Substitutions in a nanobody designed against an Imm33 domain protein

An isoleucine on one strand of the target serves as a meeting point for leucines from the nanobody's CDR1 and CDR3 loops. The target is an immunity protein Imm33 domain-containing protein from Eubacteriales, and the rest of the site mixes aromatic side chains with asparagines and acidic residues.

Target sequence: MNNFGFVLATKMLVDGKRKVRYMYHEETDNPQDSGWRFFCGDEDDEYVNNPDNIAIYDINTILDIDKSILPYLDSATGTAFEREDENSTFIVSPDFNPDGEEG

Starting nanobody: QVQLQESGGGLVQAGGSLRLSCAASGSIYGILLRDWDRQAPGKQRELVATILDDGKTDYADSVKGRFTISRDNAKNTVYLQMNSLKPEDTAVYYCNALQVGRYGRAKNYWGQGTQVTVSS

In silico complex, binder last:
Amino acid sequence: MNNFGFVLATKMLVDGKRKVRYMYHEETDNPQDSGWRFFCGDEDDEYVNNPDNIAIYDINTILDIDKSILPYLDSATGTAFEREDENSTFIVSPDFNPDGEEG
Amino acid sequence: QVQLQESGGGLVQAGGSLRLSCAASGSIYGILLRDWDRQAPGKQRELVATILDDGKTDYADSVKGRFTISRDNAKNTVYLQMNSLKPEDTAVYYCNALQVGRYGRAKNYWGQGTQVTVSS
Repeated sequence: MNNFGFVLATKMLVDGKRKVRYMYHEETDNPQDSGWRFFCGDEDDEYVNNPDNIAIYDINTILDIDKSILPYLDSATGTAFEREDENSTFIVSPDFNPDGEEG
Repeated sequence: QVQLQESGGGLVQAGGSLRLSCAASGSIYGILLRDWDRQAPGKQRELVATILDDGKTDYADSVKGRFTISRDNAKNTVYLQMNSLKPEDTAVYYCNALQVGRYGRAKNYWGQGTQVTVSS
């Protein structure tokens, strides 16, 4: 295990080597889990609601795909970032609601 | 939602072996990772062993070569085989499961722990 802890990302992002368009940092009570979750933005709701489409990765796997996330990795838990496309700058996502996402 | 139950702890002499079990029940779909952690009196909880959904394992340096984590998917159970036990291995051992739900949200579930005591 690395010192950062593992991250979660969609298999679409990693297998497709697609840039990150949405990411968020959630609280965890397992020190090995960094709390970071990454999405390429092409996933629909059905895809992201299927746990089979999410996997555990080393942060360096994500950074090898998209180095633009690096400045954001110091952000506190409860923070989410989004961008319209891979050429846009990330902005803080105003819609992040971790307690309400499950319905 | 996920219930974890450890078993198999006890008293053993140094050099001996013990096998811990951690059975998962309840809403177990989406579990990506199972851990064994331990906590000795007066010390912080520390990771001992990890097994991922794809079968990859990792271990703390202090237990490499002596402990083996394994999984029986039919029983929803992970095991920790502990060989060549030392007094320093004395601790309460906890299992953990990481479950992923909607939108990549994850929860960790912990068992109540099982005591392992290694005597000289």

Every structure and binding effect described here is computed rather than measured. Residues are numbered sequentially along each chain, without an antibody numbering scheme. All substitutions are in the nanobody, and each trial is built on and compared with the running best, initially the starting design.

Trial 1, Y29→R in CDR1, is predicted to weaken binding greatly. The tyrosine rests against target P51 and hydrogen-bonds to target N50 and D52. Arginine might seem a good partner for the aspartate, but it probably cannot reproduce the ring's fit. The variant has no reliable modelled position on the target.

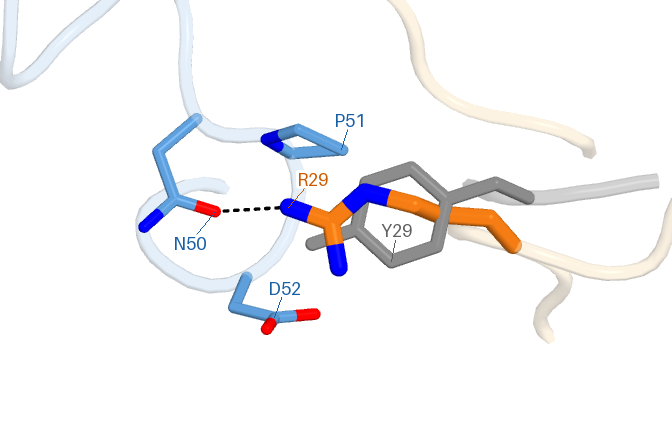
Y29→R, with the old side chain in gray, the new one in orange, and target N50, P51 and D52 in blue. In every panel, a dashed line is a polar contact in that particular model; the text goes by what most predictions agree on, which may be fewer bonds.

Trial 2 combines G101→H, R105→Q and N108→L in CDR3, and predicted affinity falls sharply. G101 only grazes target V48, whereas R105 forms a salt bridge with target E26 and N108 hydrogen-bonds to target N30. Glutamine lacks the charge and leucine the polar group, but without a dependable structure or separate tests, no single loss can be blamed.

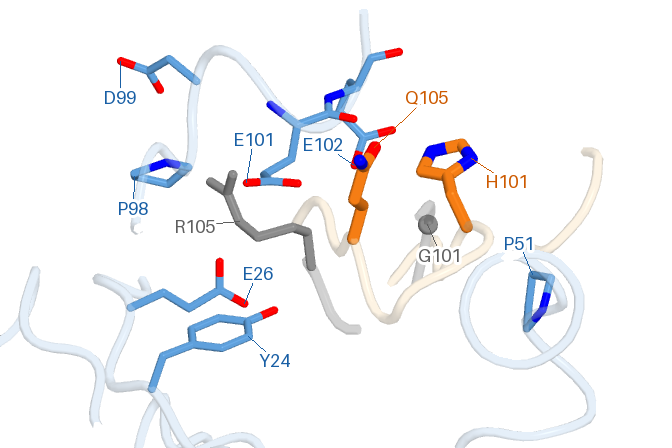
R105→Q and G101→H, overlaid on the earlier design's pose, with target Y24, E26, P51 and P98.

With L98→E and Y103→I in CDR3, trial 3 is far less likely to bind, by the model. L98 lies against target F6 and I56, and Y103 against target V48, N49 and E101. The new contacts are uncertain. Placing a carboxylate on a hydrophobic patch is plausibly costly, though the shorter, branched isoleucine may contribute.

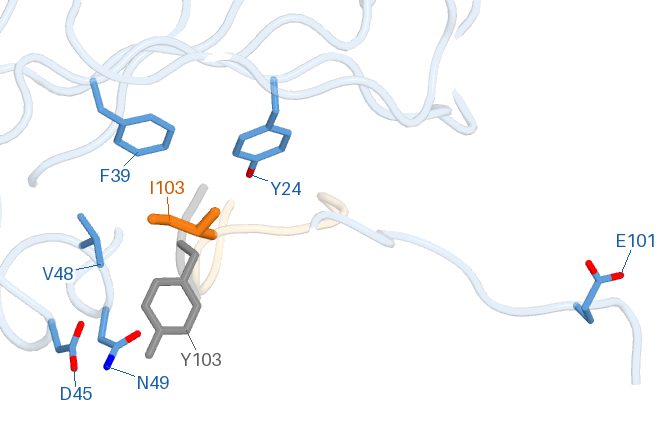
Y103→I with target Y24, F39, V48, N49 and E101.

Trial 4, D58→L in CDR2, is expected to hurt badly. The aspartate merely brushes target M1, and the variant cannot be placed with confidence. The contacts do not explain so large an effect.

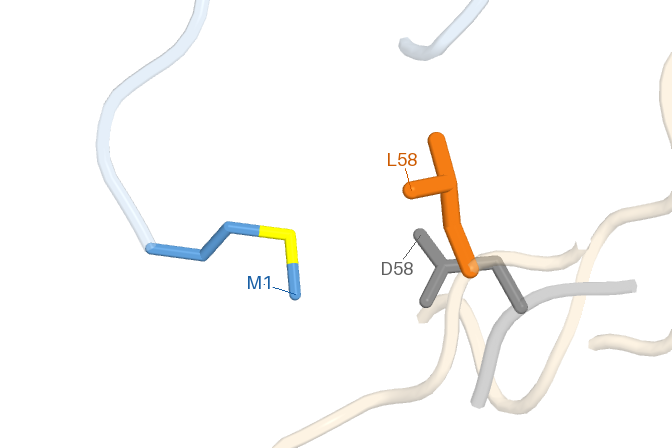
D58→L with target M1.

Trial 5 pairs Y29→K with G30→M in CDR1 and is predicted to be very harmful. Again the tyrosine that engages target N50, P51 and D52 is removed, and no trustworthy complex emerges. Methionine may also crowd target P51, which the glycine just reaches.

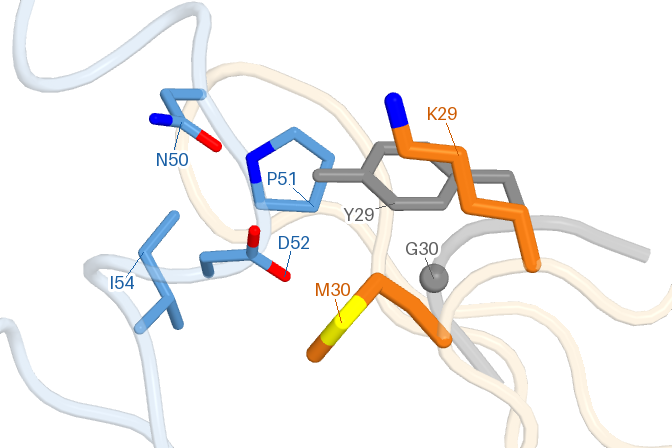
Y29→K and G30→M with target N50, P51, D52 and I54.

In trial 6, V100→F and R102→H in CDR3 make predicted affinity fall steeply. V100 sits against target I54, while R102 touches target N49 and hydrogen-bonds to the backbone of target E102. Phenylalanine may be too bulky, or histidine ill suited to this turn, but the variant's placement is too uncertain to tell.

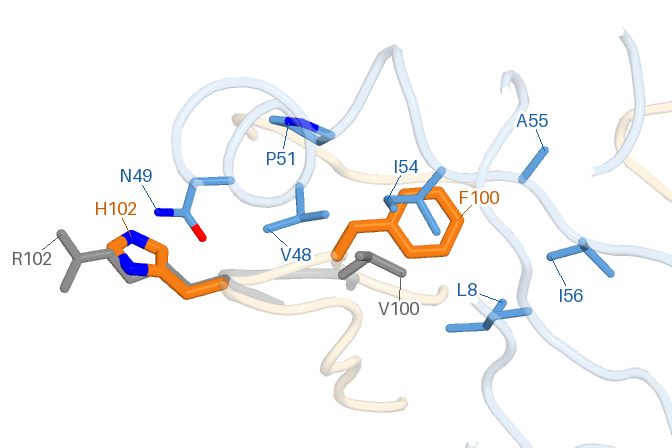
V100→F and R102→H with target V48, N49, P51 and I54.

Trial 7, L98→M, is predicted to strengthen binding and becomes the running best. Methionine covers target F6 and I56 just as leucine does, and its flexible, uncharged chain may let CDR3 settle more comfortably. Elsewhere, binder D35 gains a hydrogen bond to target Q32, the backbone of binder G104 switches its hydrogen bond from target Y24 to R37, and binder W110 loses contact with target N30.

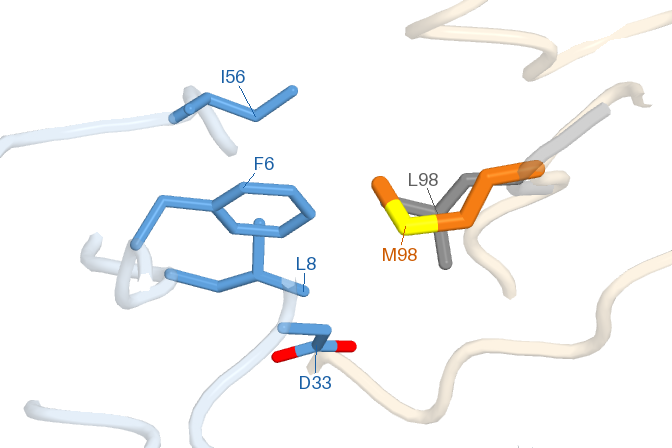
L98→M with target F6, L8, D33 and I56.

Trial 8 makes Y29→P, D35→Y and G104→L, which together are predicted to weaken binding. Proline keeps none of the tyrosine's contacts steadily, and Y35 trades a hydrogen bond to target Q32 for packing against target N30. In CDR3, L104 retains the backbone bond to target R37 and reaches a pocket lined by target L8, A9, R37, F39 and I54. Any benefit from that packing may be outweighed by the CDR1 losses, or leucine may itself displace the loop, since binder Y103 and R105 lose backbone hydrogen bonds.

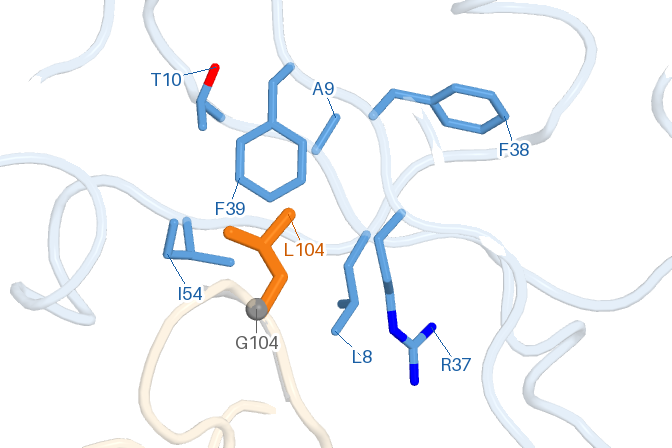
G104→L with target L8, A9, R37, F39 and I54.

Trial 9, with L32→R, L33→S and Y103→F, is expected to hurt greatly. Both CDR1 leucines cover target I56, and L33 also meets target F6. Afterwards, R32 hydrogen-bonds to the backbone of target P51 and S33 scarcely reaches I56. F103 keeps its backbone bonds and nestles among target Y22, Y24, F39 and V48, so the lost hydrophobic cover in CDR1 is the likelier cause.

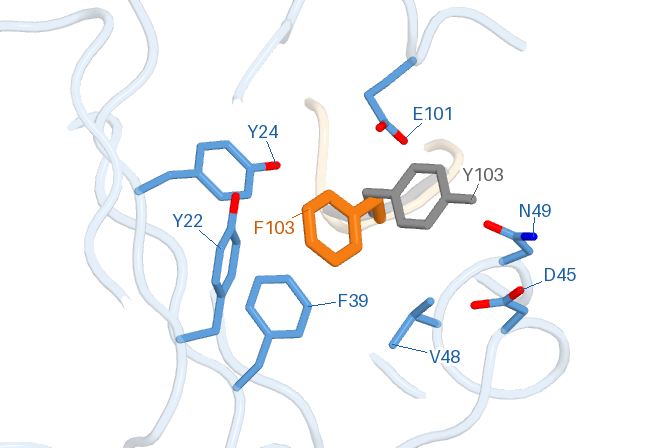
Y103→F with target Y22, Y24, F39 and V48.

G104→H alone, in trial 10, leaves the nanobody much less likely to bind, by the model. Glycine bonds to target R37 through its backbone and needs almost no room. The variant has no convincing bound arrangement, perhaps because a rigid, polar ring fits poorly in the adjoining pocket.

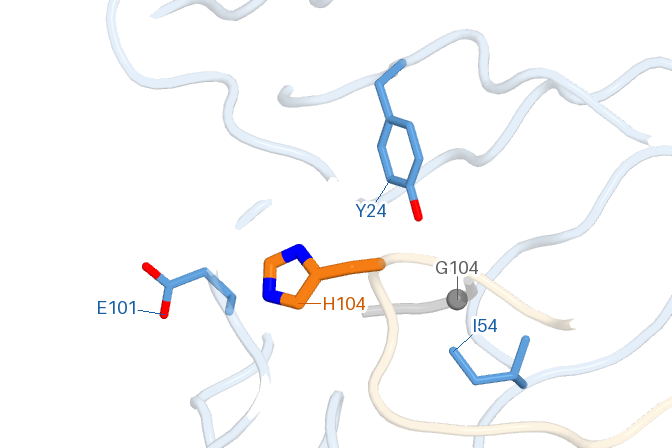
G104→H, overlaid on the earlier design's pose, with target Y24, I54 and E101.

Trial 11 makes L32→S, and predicted affinity falls a long way. The leucine leans on target I56, while the serine variant yields no reliable complex. This single substitution suggests that the patch needs a sizeable hydrophobic partner here, consistent with trial 9.

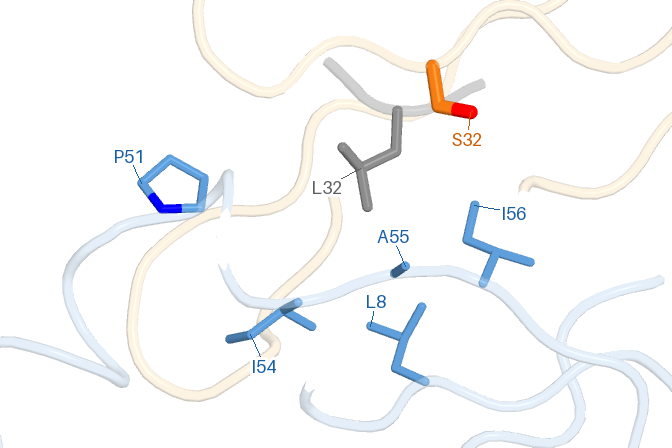
L32→S with target P51, I54, A55 and I56.

Trial 12 brings R102→P, Y103→M and R105→H into CDR3, a set that is expected to help and is carried forward with M98. P102 only skims target N49, which the arginine packs against. M103 preserves the backbone bonds to target Y24 and V48, while its side chain leaves target E101 for Y22 and F39, aromatic partners that suit methionine. H105 replaces the salt bridge to target E26 with hydrogen bonds to target E26 and Y24. A closer fit may explain the gain, but no substitution can be credited alone.

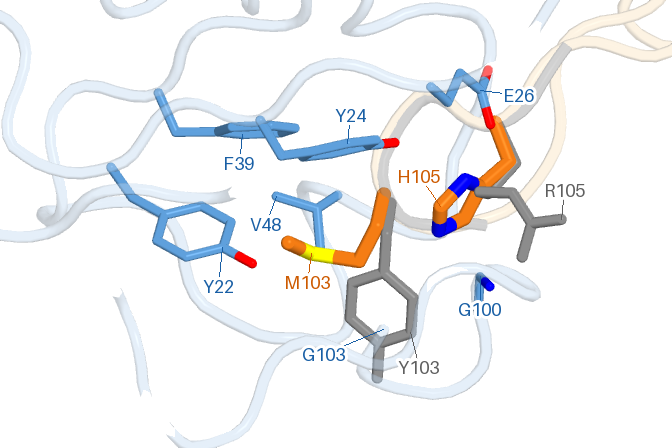
Y103→M and R105→H with target Y22, Y24, E26, F39 and V48.

Trial 13 combines L33→I, V100→F and N108→L and is predicted to weaken binding severely. In the running best, L33 meets target F6 and I56, V100 meets target I54, and N108 hydrogen-bonds to target D29 and N30. The variant's contacts cannot be established. V100→F and N108→L have each appeared in an earlier unfavorable combination, which makes them suspect without isolating either.

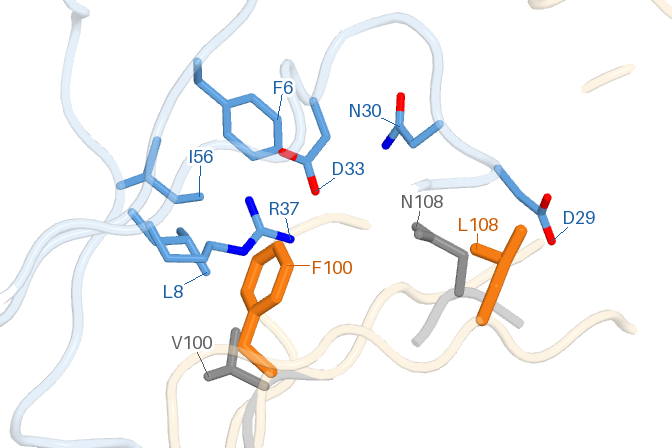
V100→F and N108→L with target F6, L8, D29, N30 and I56.

Trial 14, D35→N with N108→R, is predicted to be harmless but no improvement, so the running best stands. N35 keeps the hydrogen bond to target Q32 and drops the one to target N30, while R108 still bonds to target D29 and N30. This target loop seems to accept different polar partners, provided they can hydrogen-bond.

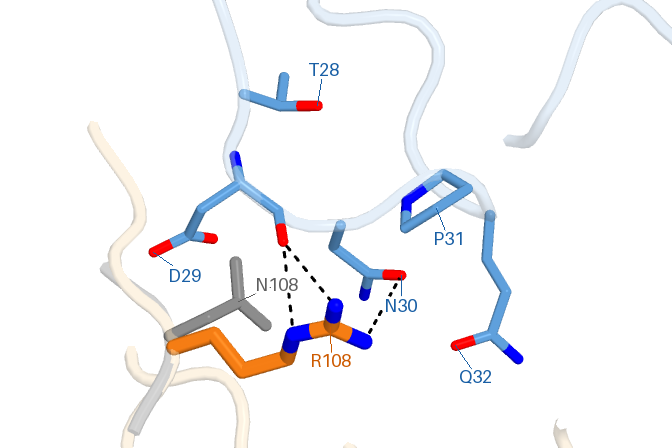
N108→R with target T28, D29, N30 and Q32.

In trial 15, G104→T is predicted to be highly harmful. Threonine keeps the backbone bond to target R37 and adds packing against target L8, R37, F39 and I54. However, neighboring binder M103 loses contact with target Y22 and F39. A side chain that branches so near the backbone may push its neighbor out of place.

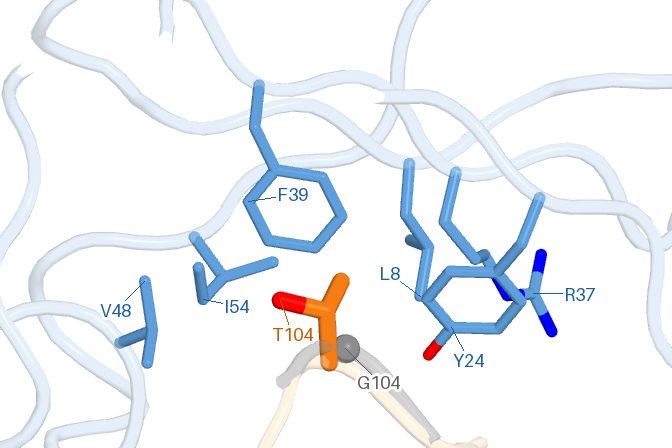
G104→T with target L8, R37, F39 and I54.

Trial 16 makes G104→P, and predicted affinity falls heavily. Proline touches target F39 and I54, but the backbone bond moves from target R37 to Y24. Binder M103 loses its packing against target Y22 and F39, along with its backbone bond to target V48. Proline's constrained ring probably reshapes the turn.

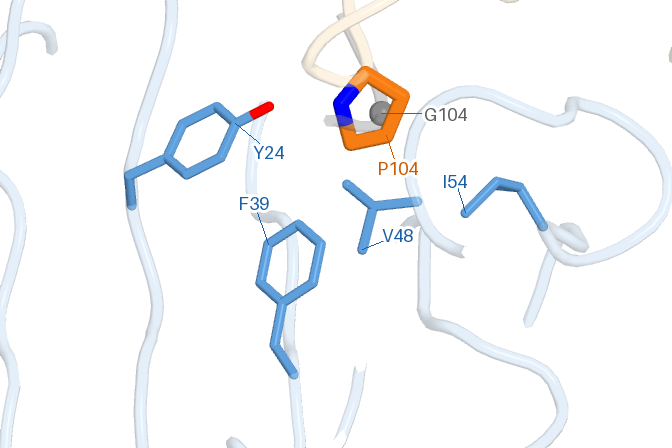
G104→P with target Y24, F39, V48 and I54.

H105→F, in trial 17, leaves predicted affinity about level and is not carried forward. Phenylalanine gives up the side-chain hydrogen bonds to target Y24 and E26, but keeps the backbone bond to Y24 and lies against target Y24, F96 and G100. Aromatic packing may make up for the polar contacts lost.

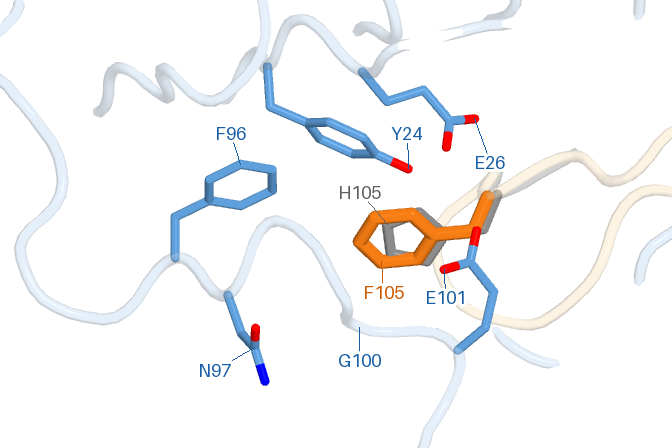
H105→F with target Y24, E26, F96 and G100.

Trial 18 pairs L52→I in CDR2 with G104→A and is predicted to strengthen binding, so both are kept. I52 rests firmly against target I56, which the leucine hardly reaches. A104 keeps the backbone bond to target R37 and sets its methyl group among target L8, R37, F39 and I54, while binder M103 holds its contacts. Alanine seems to enter the pocket without disturbing the loop, although its contribution cannot be separated from that of I52.

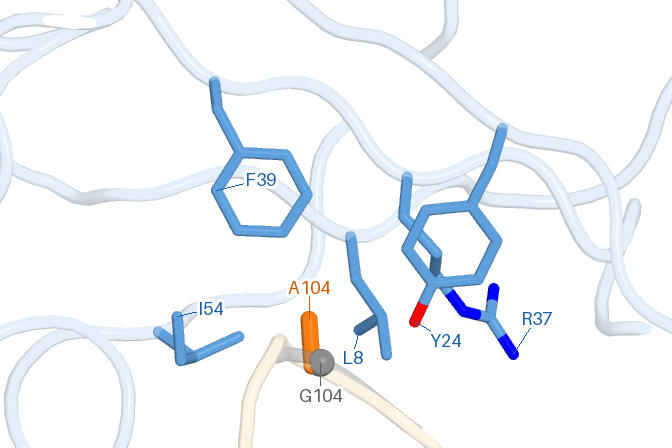
G104→A with target L8, Y24, R37, F39 and I54.

The design from trial 18 is the best overall, carrying L52→I, L98→M, R102→P, Y103→M, G104→A and R105→H. Its interface is modelled with confidence, and its predicted affinity is far above that of the starting nanobody.

Final nanobody: QVQLQESGGGLVQAGGSLRLSCAASGSIYGILLRDWDRQAPGKQRELVATIIDDGKTDYADSVKGRFTISRDNAKNTVYLQMNSLKPEDTAVYYCNAMQVGPMAHAKNYWGQGTQVTVSS

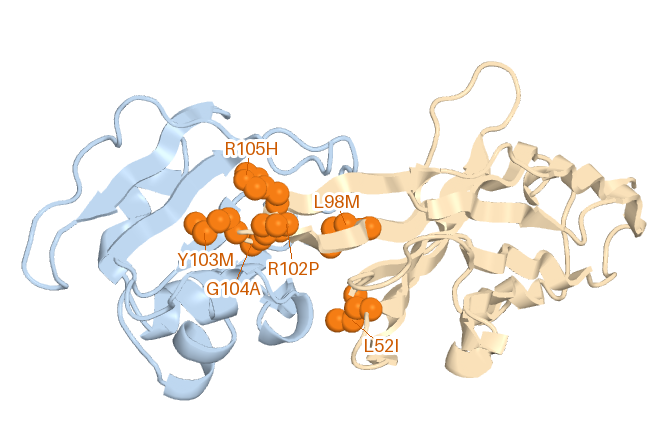
The whole final complex, with the target in pale blue, the nanobody in pale orange and the side chains that differ from the start as orange spheres.

Against this target, the predictions favor hydrophobic cover for target F6 and I56, supplied by binder L32, L33, I52 and M98, with binder V100 against target I54. Variants with polar or charged residues at binder positions 32, 33 or 98 all fare poorly, though only position 32 has such a substitution tested alone. Around this patch, the predictions favor tyrosine at binder position 29 for target N50, P51 and D52, and hydrogen-bonding side chains at positions 35 and 108 for the loop around target N30. Binder D58 is best retained, for reasons the contacts leave unclear.

Along the rest of CDR3, the predictions favor a backbone hydrogen-bonded to target Y24, E26, R37 and V48. The preferred combination has proline at binder position 102, methionine at 103 against target Y22 and F39, alanine at 104, and histidine or phenylalanine at 105 against target Y24. Histidine, threonine and proline are best avoided at position 104, and leucine there remains doubtful. Filling that pocket is expected to help only when the neighboring residues keep their hold on the target.